The target is the phosphocarrier protein HPr from Bacillota: MVSQKVRVKNPSGLHLRPAGVLCSTALQFKCRVRFTFREATVNAKSVLSVLGACVKEGDEITFECEGEDEDQALATMVKAVEEGLGEEQKN

The starting binder is a nanobody of 116 residues: QLQLVESGGGLVQAGGSMRLSCAASGTDFLLAMGWHRQAPGKQRELVAKIYFYGTKYDDSVKGRFTISRDNTKNTVYLQMNSLKVEDTAVYYCAAIAFDNTEKDYWGQGTQVTVSS

Modelled complex:
């Protein structure tokens, strides 16, 4: 298992579109892709689970990837969040 | 009422090229799209799949087939080059919708026949 913390910068957090992009990205990997937020572990391959976590702008989540392609999955998931999950990012 | 409509199939000689298209209607928000194929007497197998940040190809088509997606039209394409007789199959479009990530939606299929 590998894990990494990342901050969500999306102005509306992990709402409909960013949640969908996050889930789409996770679905390409064979390994288990989850993140922890507060006291909950969230299945990143379920858009309903991601929406239910209610992650907002500025919140940190910790990805956990476990399986055959865990290293590639973790790197890709972290990069996807840092790039804004399909939304334009302002700096 | 998600509907997937394939087009572009037909007869082509070995070594030739063909492009398949699949248009999705009934939703604006698809998480993944892709192609599977089924040859006579065989099980349906993945050919290629496209996600927001990645693609996946079966080993037998790598370097010959290219999947692409037009998100503005919810359309996926499969460019098939250097076709072989063993590529002959019914090609099915598949998609994963935002509202149900546990279930693929399927088109009706389009026949691709590669002759020697």
């Amino acid at each position: 298992m590998v894990s990494q913390k990342v901050r969500v910068k999306n102005p509306s957090g992990l709402h409909l579109r960013p949640a969908g992009v996050l889930c789409s990205t996770a679905l390409q990997f064979k390994c288990r892709v989850r993140f922890t937020f507060r006291e909950a572990t969230v299945n990143a391959k379920s858009v309903l689970s991601v929406l239910g976590a209610c992650v907002k702008e500025g919140d940190e989540i910790t990805f956990e990837c476990e399986g055959e392609d865990e290293d590639q999955a973790l790197a890709t998931m972290v990069k996807a969040v840092e790039e804004g999950l399909g939304e334009e990012q302002k700096n | 009422q998600l509907q997937l409509v394939e087009s572009g199939g037909g007869l082509v000689q070995a070594g030739g090229s063909m492009r398949l298209s699949c248009a999705a209607s009934g939703t604006d928000f698809l998480l993944a799209m892709g192609w599977h194929r089924q040859a006579p007497g065989k099980q349906r197998e993945l050919v290629a799949k496209i996600y927001f940040y990645g693609t996946k190809y079966d080993d037998s088509v790598k370097g010959r087939f290219t999947i692409s997606r037009d998100n503005t039209k919810n359309t996926v394409y499969l460019q098939m080059n250097s076709l072989k007789v063993e590529d002959t199959a019914v090609y099915y479009c598949a998609a994963i919708a935002f509202d149900n990530t546990e279930k693929d939606y399927w088109g009706q299929g389009t026949q691709v026949t590669v002759s020697s």

The site is largely helical. Target residues L16, R17, G20, V21, C23, S24, T25, L27 and Q28 form its main face, with K45, S46 and V47 alongside. From the binder's CDR1, F29 rests on target L16, R17 and G20, while L31 covers G20, S24 and L27. In CDR2, Y51 meets target L27 and Q28, F52 meets V21 and S24, and Y53 extends over V21, T25 and A80. The backbones of binder L31 and F52 both hydrogen-bond to target S24, and binder K56 bonds to the backbone of Q28. From CDR3, F98 lies against target L16, G20 and V47.

Numbering runs sequentially along each chain and follows no antibody scheme. All structures and effects here come from comparing computed models of the interface, not from measurement. Each mutant is compared with the reference, the best design so far, which at first is the starting nanobody.

The swap T101→F in CDR3 is predicted to make the nanobody bind more weakly. Threonine only grazes target C23, K45 and S46, and with phenylalanine the complex cannot be modelled reliably. A large ring may be too much for the space beside this target loop.

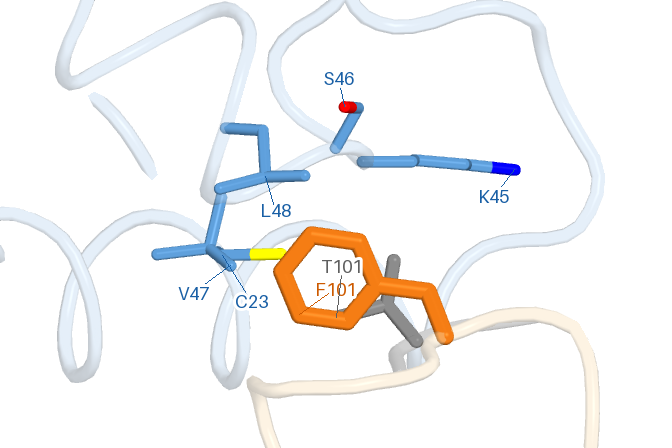
T101→F, overlaid on the earlier pose near target C23, K45, S46 and V47, with the old side chain gray, the new one orange and target residues blue. Throughout, dashed lines are the polar contacts of just the one model drawn; the description keeps to bonds found in a majority of the models.

A mutant combining F29→Y, Y51→N, F52→G and I96→V is predicted to bind far more weakly. The three original aromatic residues span the target face from L16 to Q28, whereas binder I96 just brushes L27. No dependable pose emerges. Removing two rings from CDR2 plausibly costs much of the packing, but no single swap can be blamed.

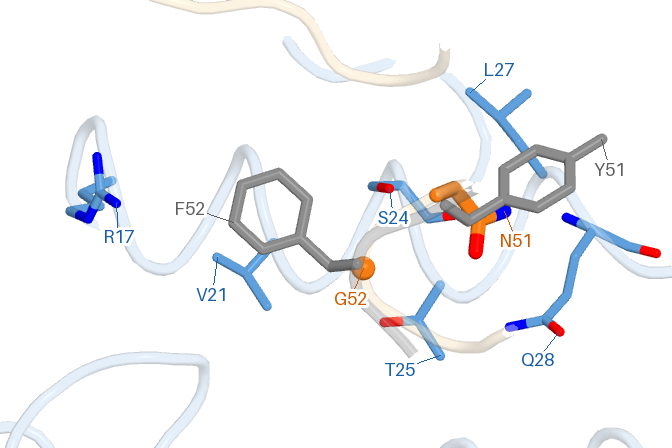
Y51→N and F52→G, overlaid on the earlier pose beside target V21, S24, L27 and Q28.

Together, F29→P, Y51→R, G54→L and F98→S give much weaker predicted binding. In the reference, binder F29 and F98 share target L16 and G20, Y51 covers L27 and Q28, and G54 lies at the edge of Q28. The mutant's placement is uncertain, and the loss of three aromatic rings cannot be separated from the added bulk at position 54.

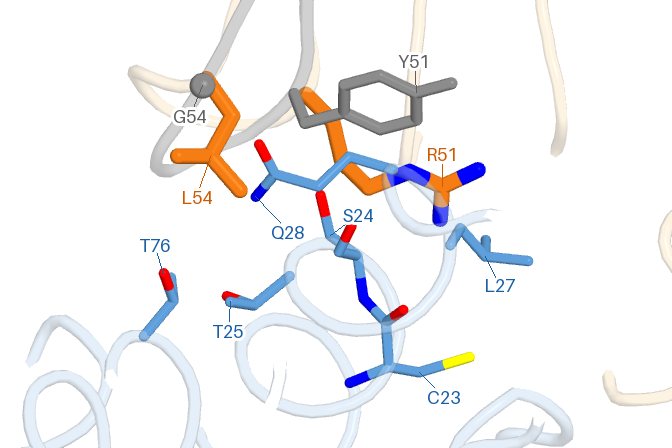
Y51→R and G54→L, placed on the earlier pose near target S24, T25, L27 and Q28.

With Y53→H, the nanobody is predicted to bind about as tightly as before. Tyrosine touches target V21, T25 and A80 and hydrogen-bonds to the backbone of G86. Histidine retains only T25 of these, but its own backbone bonds to Q28. The gain and losses may cancel, and the reference keeps tyrosine.

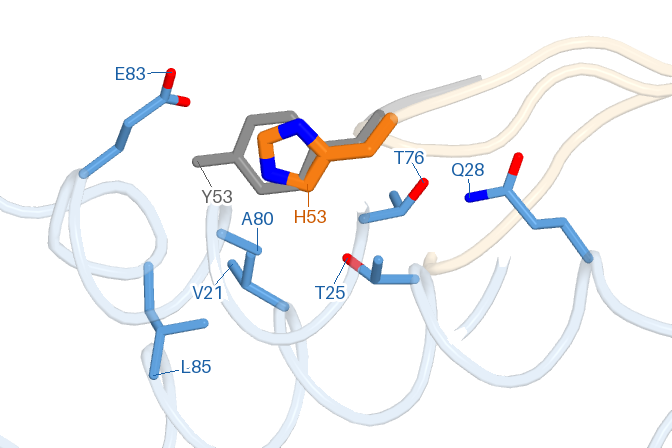
Y53→H among target V21, T25, Q28 and A80.

The mutant carrying Y51→Q, F52→S, Y53→R and F98→H is expected to bind much more weakly. Polar side chains replace rings that lay on target L27, V21, L16 and V47, and the binder no longer settles into a clear position. These greasy partners probably offer little return for burying polar groups, although the individual effects are unresolved.

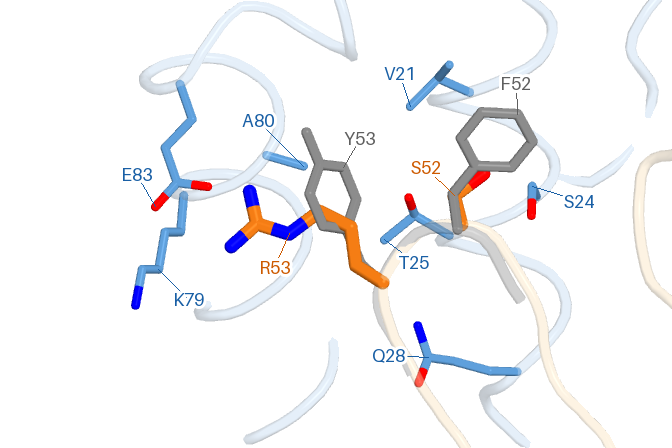
Y53→R and F52→S, superimposed on the earlier pose by target V21, S24, T25 and A80.

G54→S weakens predicted binding. This CDR2 glycine makes only glancing contact with target Q28, and the serine mutant yields no trustworthy pose, so contacts explain little. Glycine allows backbone angles that other residues resist, and the loop may need that freedom.

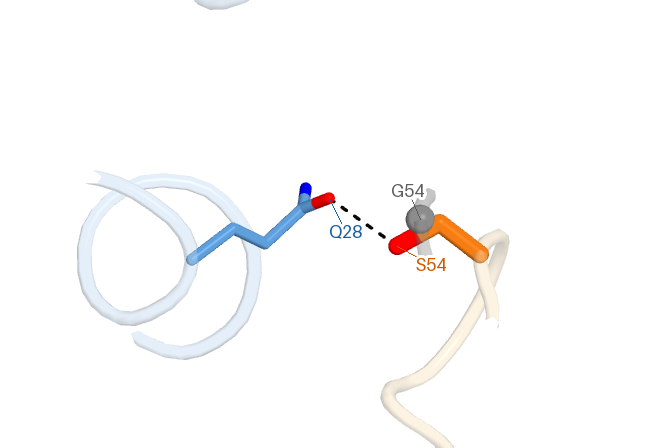
G54→S next to target Q28.

The Y53→L mutant is predicted to bind far more tightly, and it becomes the reference. Leucine stays on target V21, gives up T25, A80 and the bond to G86, and gains a hydrogen bond from its backbone to Q28. Histidine makes that same bond without benefit, so the bond alone is an unlikely explanation. A compact hydrophobic side chain may allow the loop to engage Q28 and V21 at once.

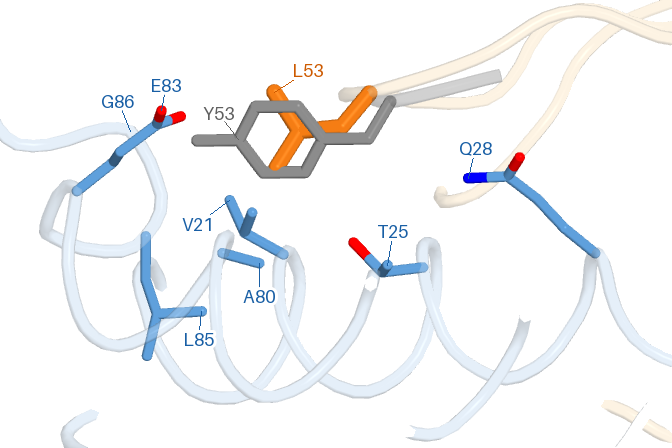
Y53→L with target V21, T25, Q28, A80 and G86.

On this new background, G54→H is predicted to bind much more weakly. An imidazole ring now occupies a position that scarcely reached target Q28, and the binding mode becomes uncertain. Since serine also does harm, the likely need is for glycine itself, whether for its small size or its flexibility.

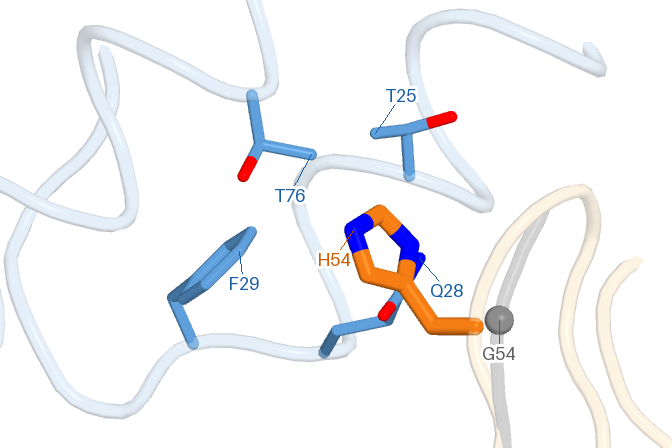
G54→H, set onto the earlier pose near target T25, Q28, F29 and T76.

F52→V leaves predicted binding essentially unchanged and is not adopted. Valine loses target G20 but preserves the packing on V21 and S24 and the backbone bond to S24. Elsewhere, binder F98 gains G20, and T101 trades L27 for C23 and V47, while binder F29 lets go of L16 and L31 of V47. The interface seems to rearrange at no net cost.

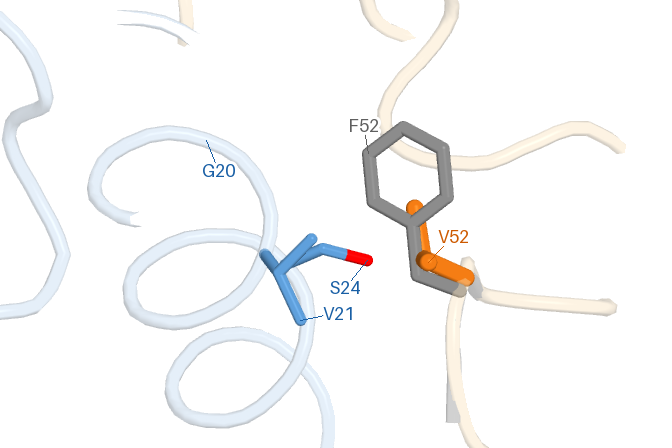
F52→V against target G20, V21 and S24.

After L31→N, the nanobody is predicted to bind far more weakly. In the reference, this CDR1 leucine sits at the centre of the site, touching target G20, C23, S24, L27 and V47. Asparagine is similar in size, yet gives no reliable complex. Its amide probably pays a heavy price for shedding water in so hydrophobic a setting.

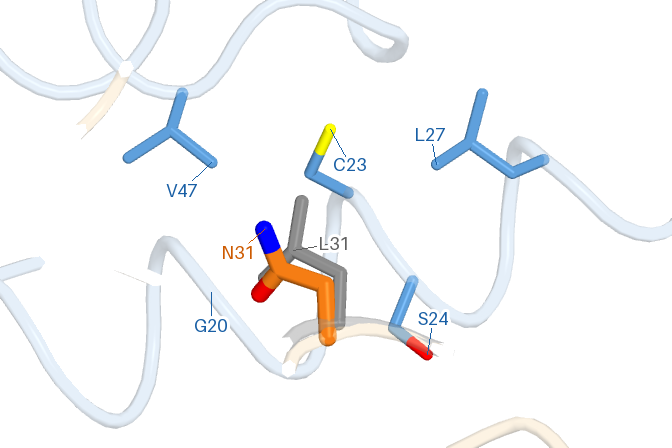
L31→N, overlaid on the earlier pose amid target G20, C23, S24, L27 and V47.

Y51→N on its own also produces a large drop in predicted affinity. Tyrosine lies across target L27 and Q28, a surface that the short, polar asparagine presumably cannot cover, though the mutant's pose is too uncertain to inspect. This swap could account for much of the loss in the earlier combination that contains it.

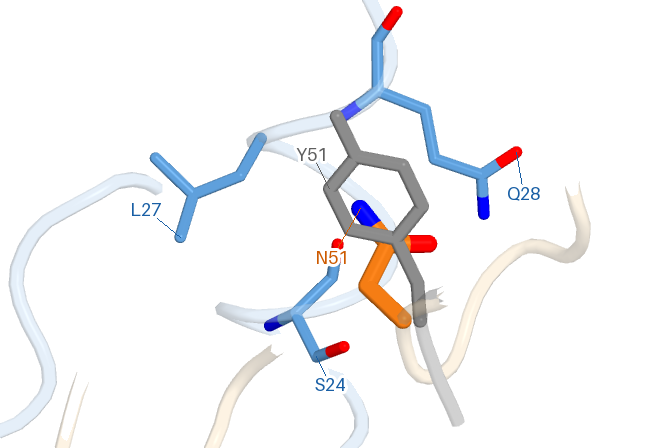
Y51→N, placed on the earlier pose beside target S24, L27 and Q28.

With F98→Y, the binder is predicted to bind more tightly, and tyrosine joins L53 in the reference. Both rings lie against target L16 and V47. The added hydroxyl shows no new hydrogen bond, so the contacts do not explain the gain.

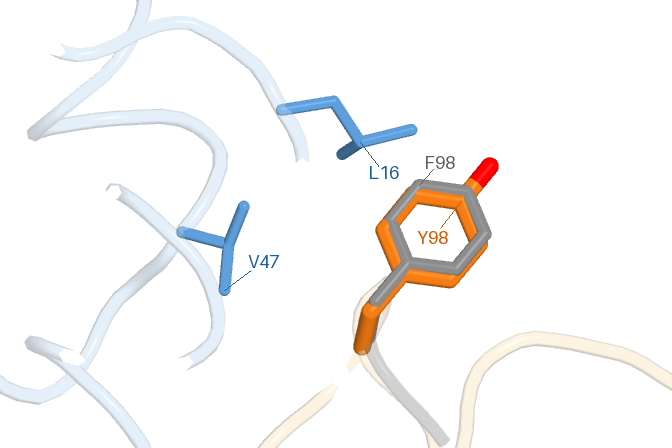
F98→Y against target L16 and V47.

The T101→S mutant is predicted to bind more weakly. Serine keeps the hydrogen bond to the backbone of target K45 but loses threonine's packing on L27. Binder Y98 gains G20 and a bond to the L16 backbone, while binder F29 loses L16 and L31 loses C23. The missing methyl group may matter on this background, although the changes extend well beyond it.

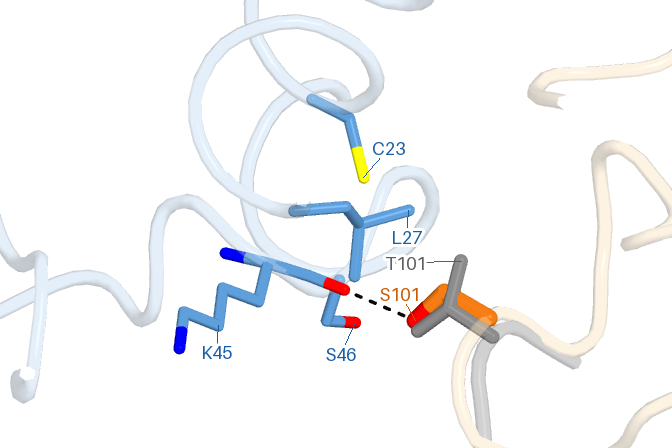
T101→S near target C23, L27, K45 and S46.

Combining F52→V, Y98→F, D99→E and T101→S gives a mutant predicted to bind more tightly, and all four swaps pass into the reference. Binder V52 releases target G20, which the restored F98 now touches along with L16 and V47. Binder S101 gives up L27, but nestles against V47 and hydrogen-bonds to the backbones of both K45 and V47. Binder D99 had only skimmed L48, and E99 has no lasting target contact. Binder F29 loses L16, and L31 loses V47.

Taken singly, the valine was neutral and the serine unfavorable, and the return to phenylalanine undoes a gain. The swaps may therefore depend on one another, or glutamate may contribute in a way the contacts do not show.

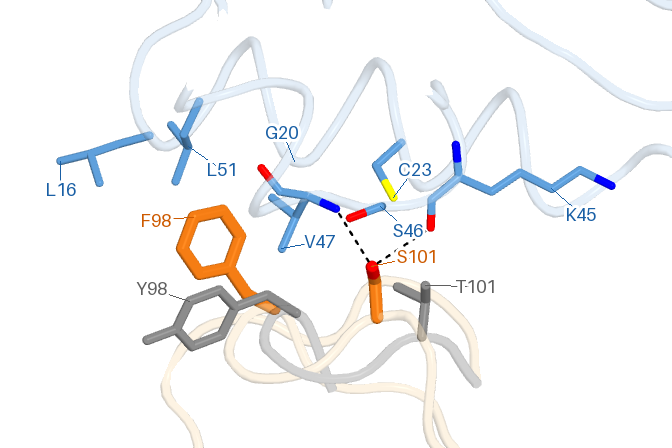
T101→S and Y98→F with target L16, G20, K45 and V47.

S101→V lowers the predicted affinity. Valine still touches target V47, but it has no hydroxyl, and the bonds to the K45 and V47 backbones disappear. Together with the phenylalanine result, this suggests that the position is best served by a small side chain that can hydrogen-bond.

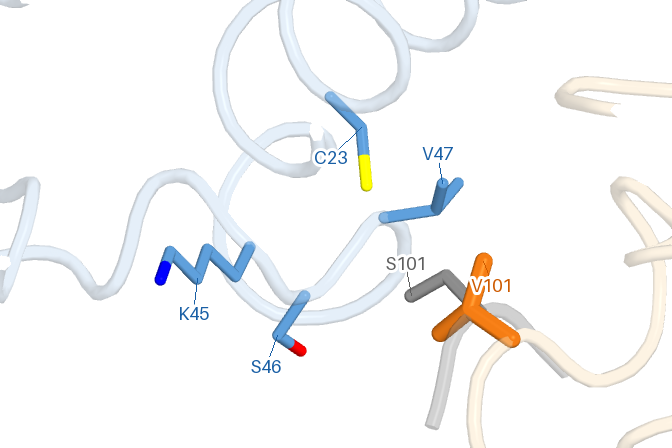
S101→V beside target C23, K45, S46 and V47.

The I96→R mutant is predicted to bind about as well as the reference, which keeps isoleucine. Either residue at this CDR3 position leans on target L27. Arginine's aliphatic stem can probably stand in for isoleucine while its charged tip remains in water.

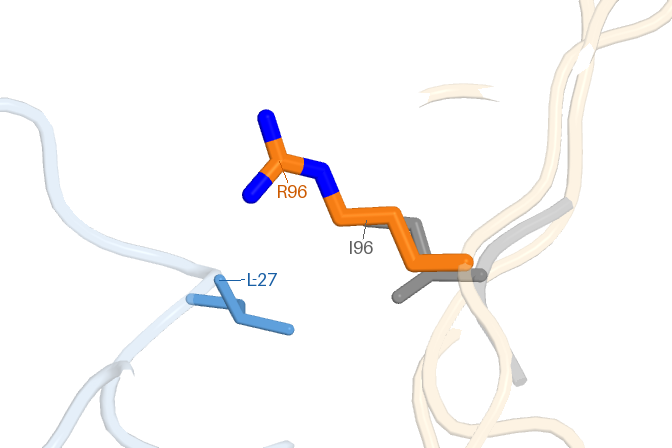
I96→R against target L27.

With V52→F, the nanobody is predicted to bind far more weakly. The ring regains target G20 and keeps V21, S24 and the backbone bond. Meanwhile binder F98 picks up target L51, and binder K56 loses its packing on Q28. These modest shifts do not clearly explain so large a loss. The two residues were interchangeable alongside D99 and T101, so the preference for valine appears to depend on E99, S101 or both.

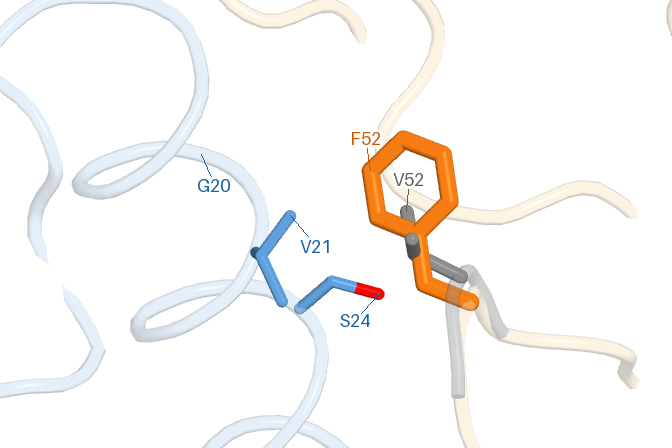
V52→F over target G20, V21 and S24.

F98→L is expected to bind more weakly. Leucine holds on to target L16 and V47 but does not reach G20. Tyrosine did well without that contact on another background, so the broad aromatic face may matter more than G20 itself.

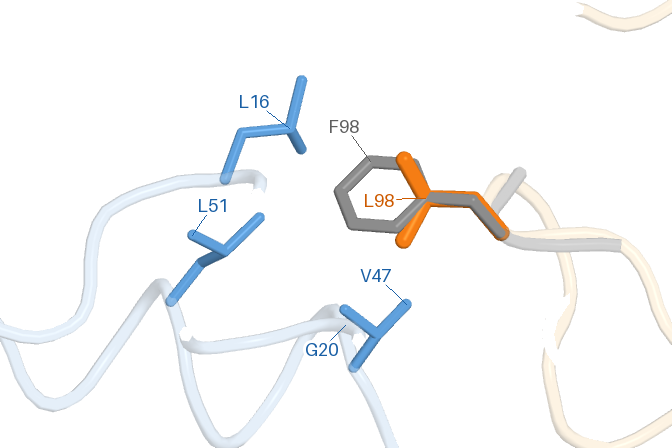
F98→L among target L16, G20, V47 and L51.

The best design overall differs from the start by F52→V, Y53→L, D99→E and T101→S. It is predicted to bind far more tightly than the starting nanobody, and its interface is modelled with confidence.

Its sequence is: QLQLVESGGGLVQAGGSMRLSCAASGTDFLLAMGWHRQAPGKQRELVAKIYVLGTKYDDSVKGRFTISRDNTKNTVYLQMNSLKVEDTAVYYCAAIAFENSEKDYWGQGTQVTVSS

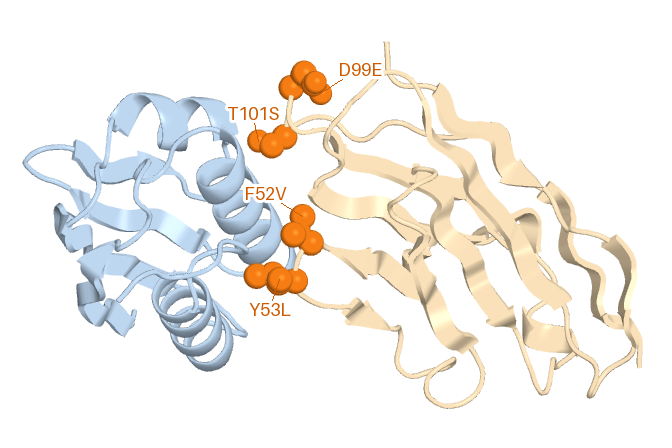
The whole final complex, with the target pale blue, the binder pale orange and the side chains that differ from the start as orange spheres.

The predictions favor a binder that covers HPr's helical face with hydrophobic side chains and anchors them with backbone hydrogen bonds to target S24 and Q28. Binder position 31 suits leucine, set among G20, C23, S24 and L27, and position 51 suits tyrosine, across L27 and Q28. Position 53 does best with leucine on target V21, and position 98 with an aromatic ring on L16 and V47. Binder F29 covers R17 and G20, though it is never varied alone, and position 96 accepts either isoleucine or arginine against L27.

Other preferences depend on context. Position 101 favors a small hydroxyl-bearing residue directed at the target backbone around K45. When that residue is serine and position 99 is glutamate, position 52 strongly favors valine over phenylalanine. The models argue against asparagine at 31 or 51, replacing the glycine at 54, a purely hydrophobic side chain at 101, and stripping several aromatic rings from the interface at once.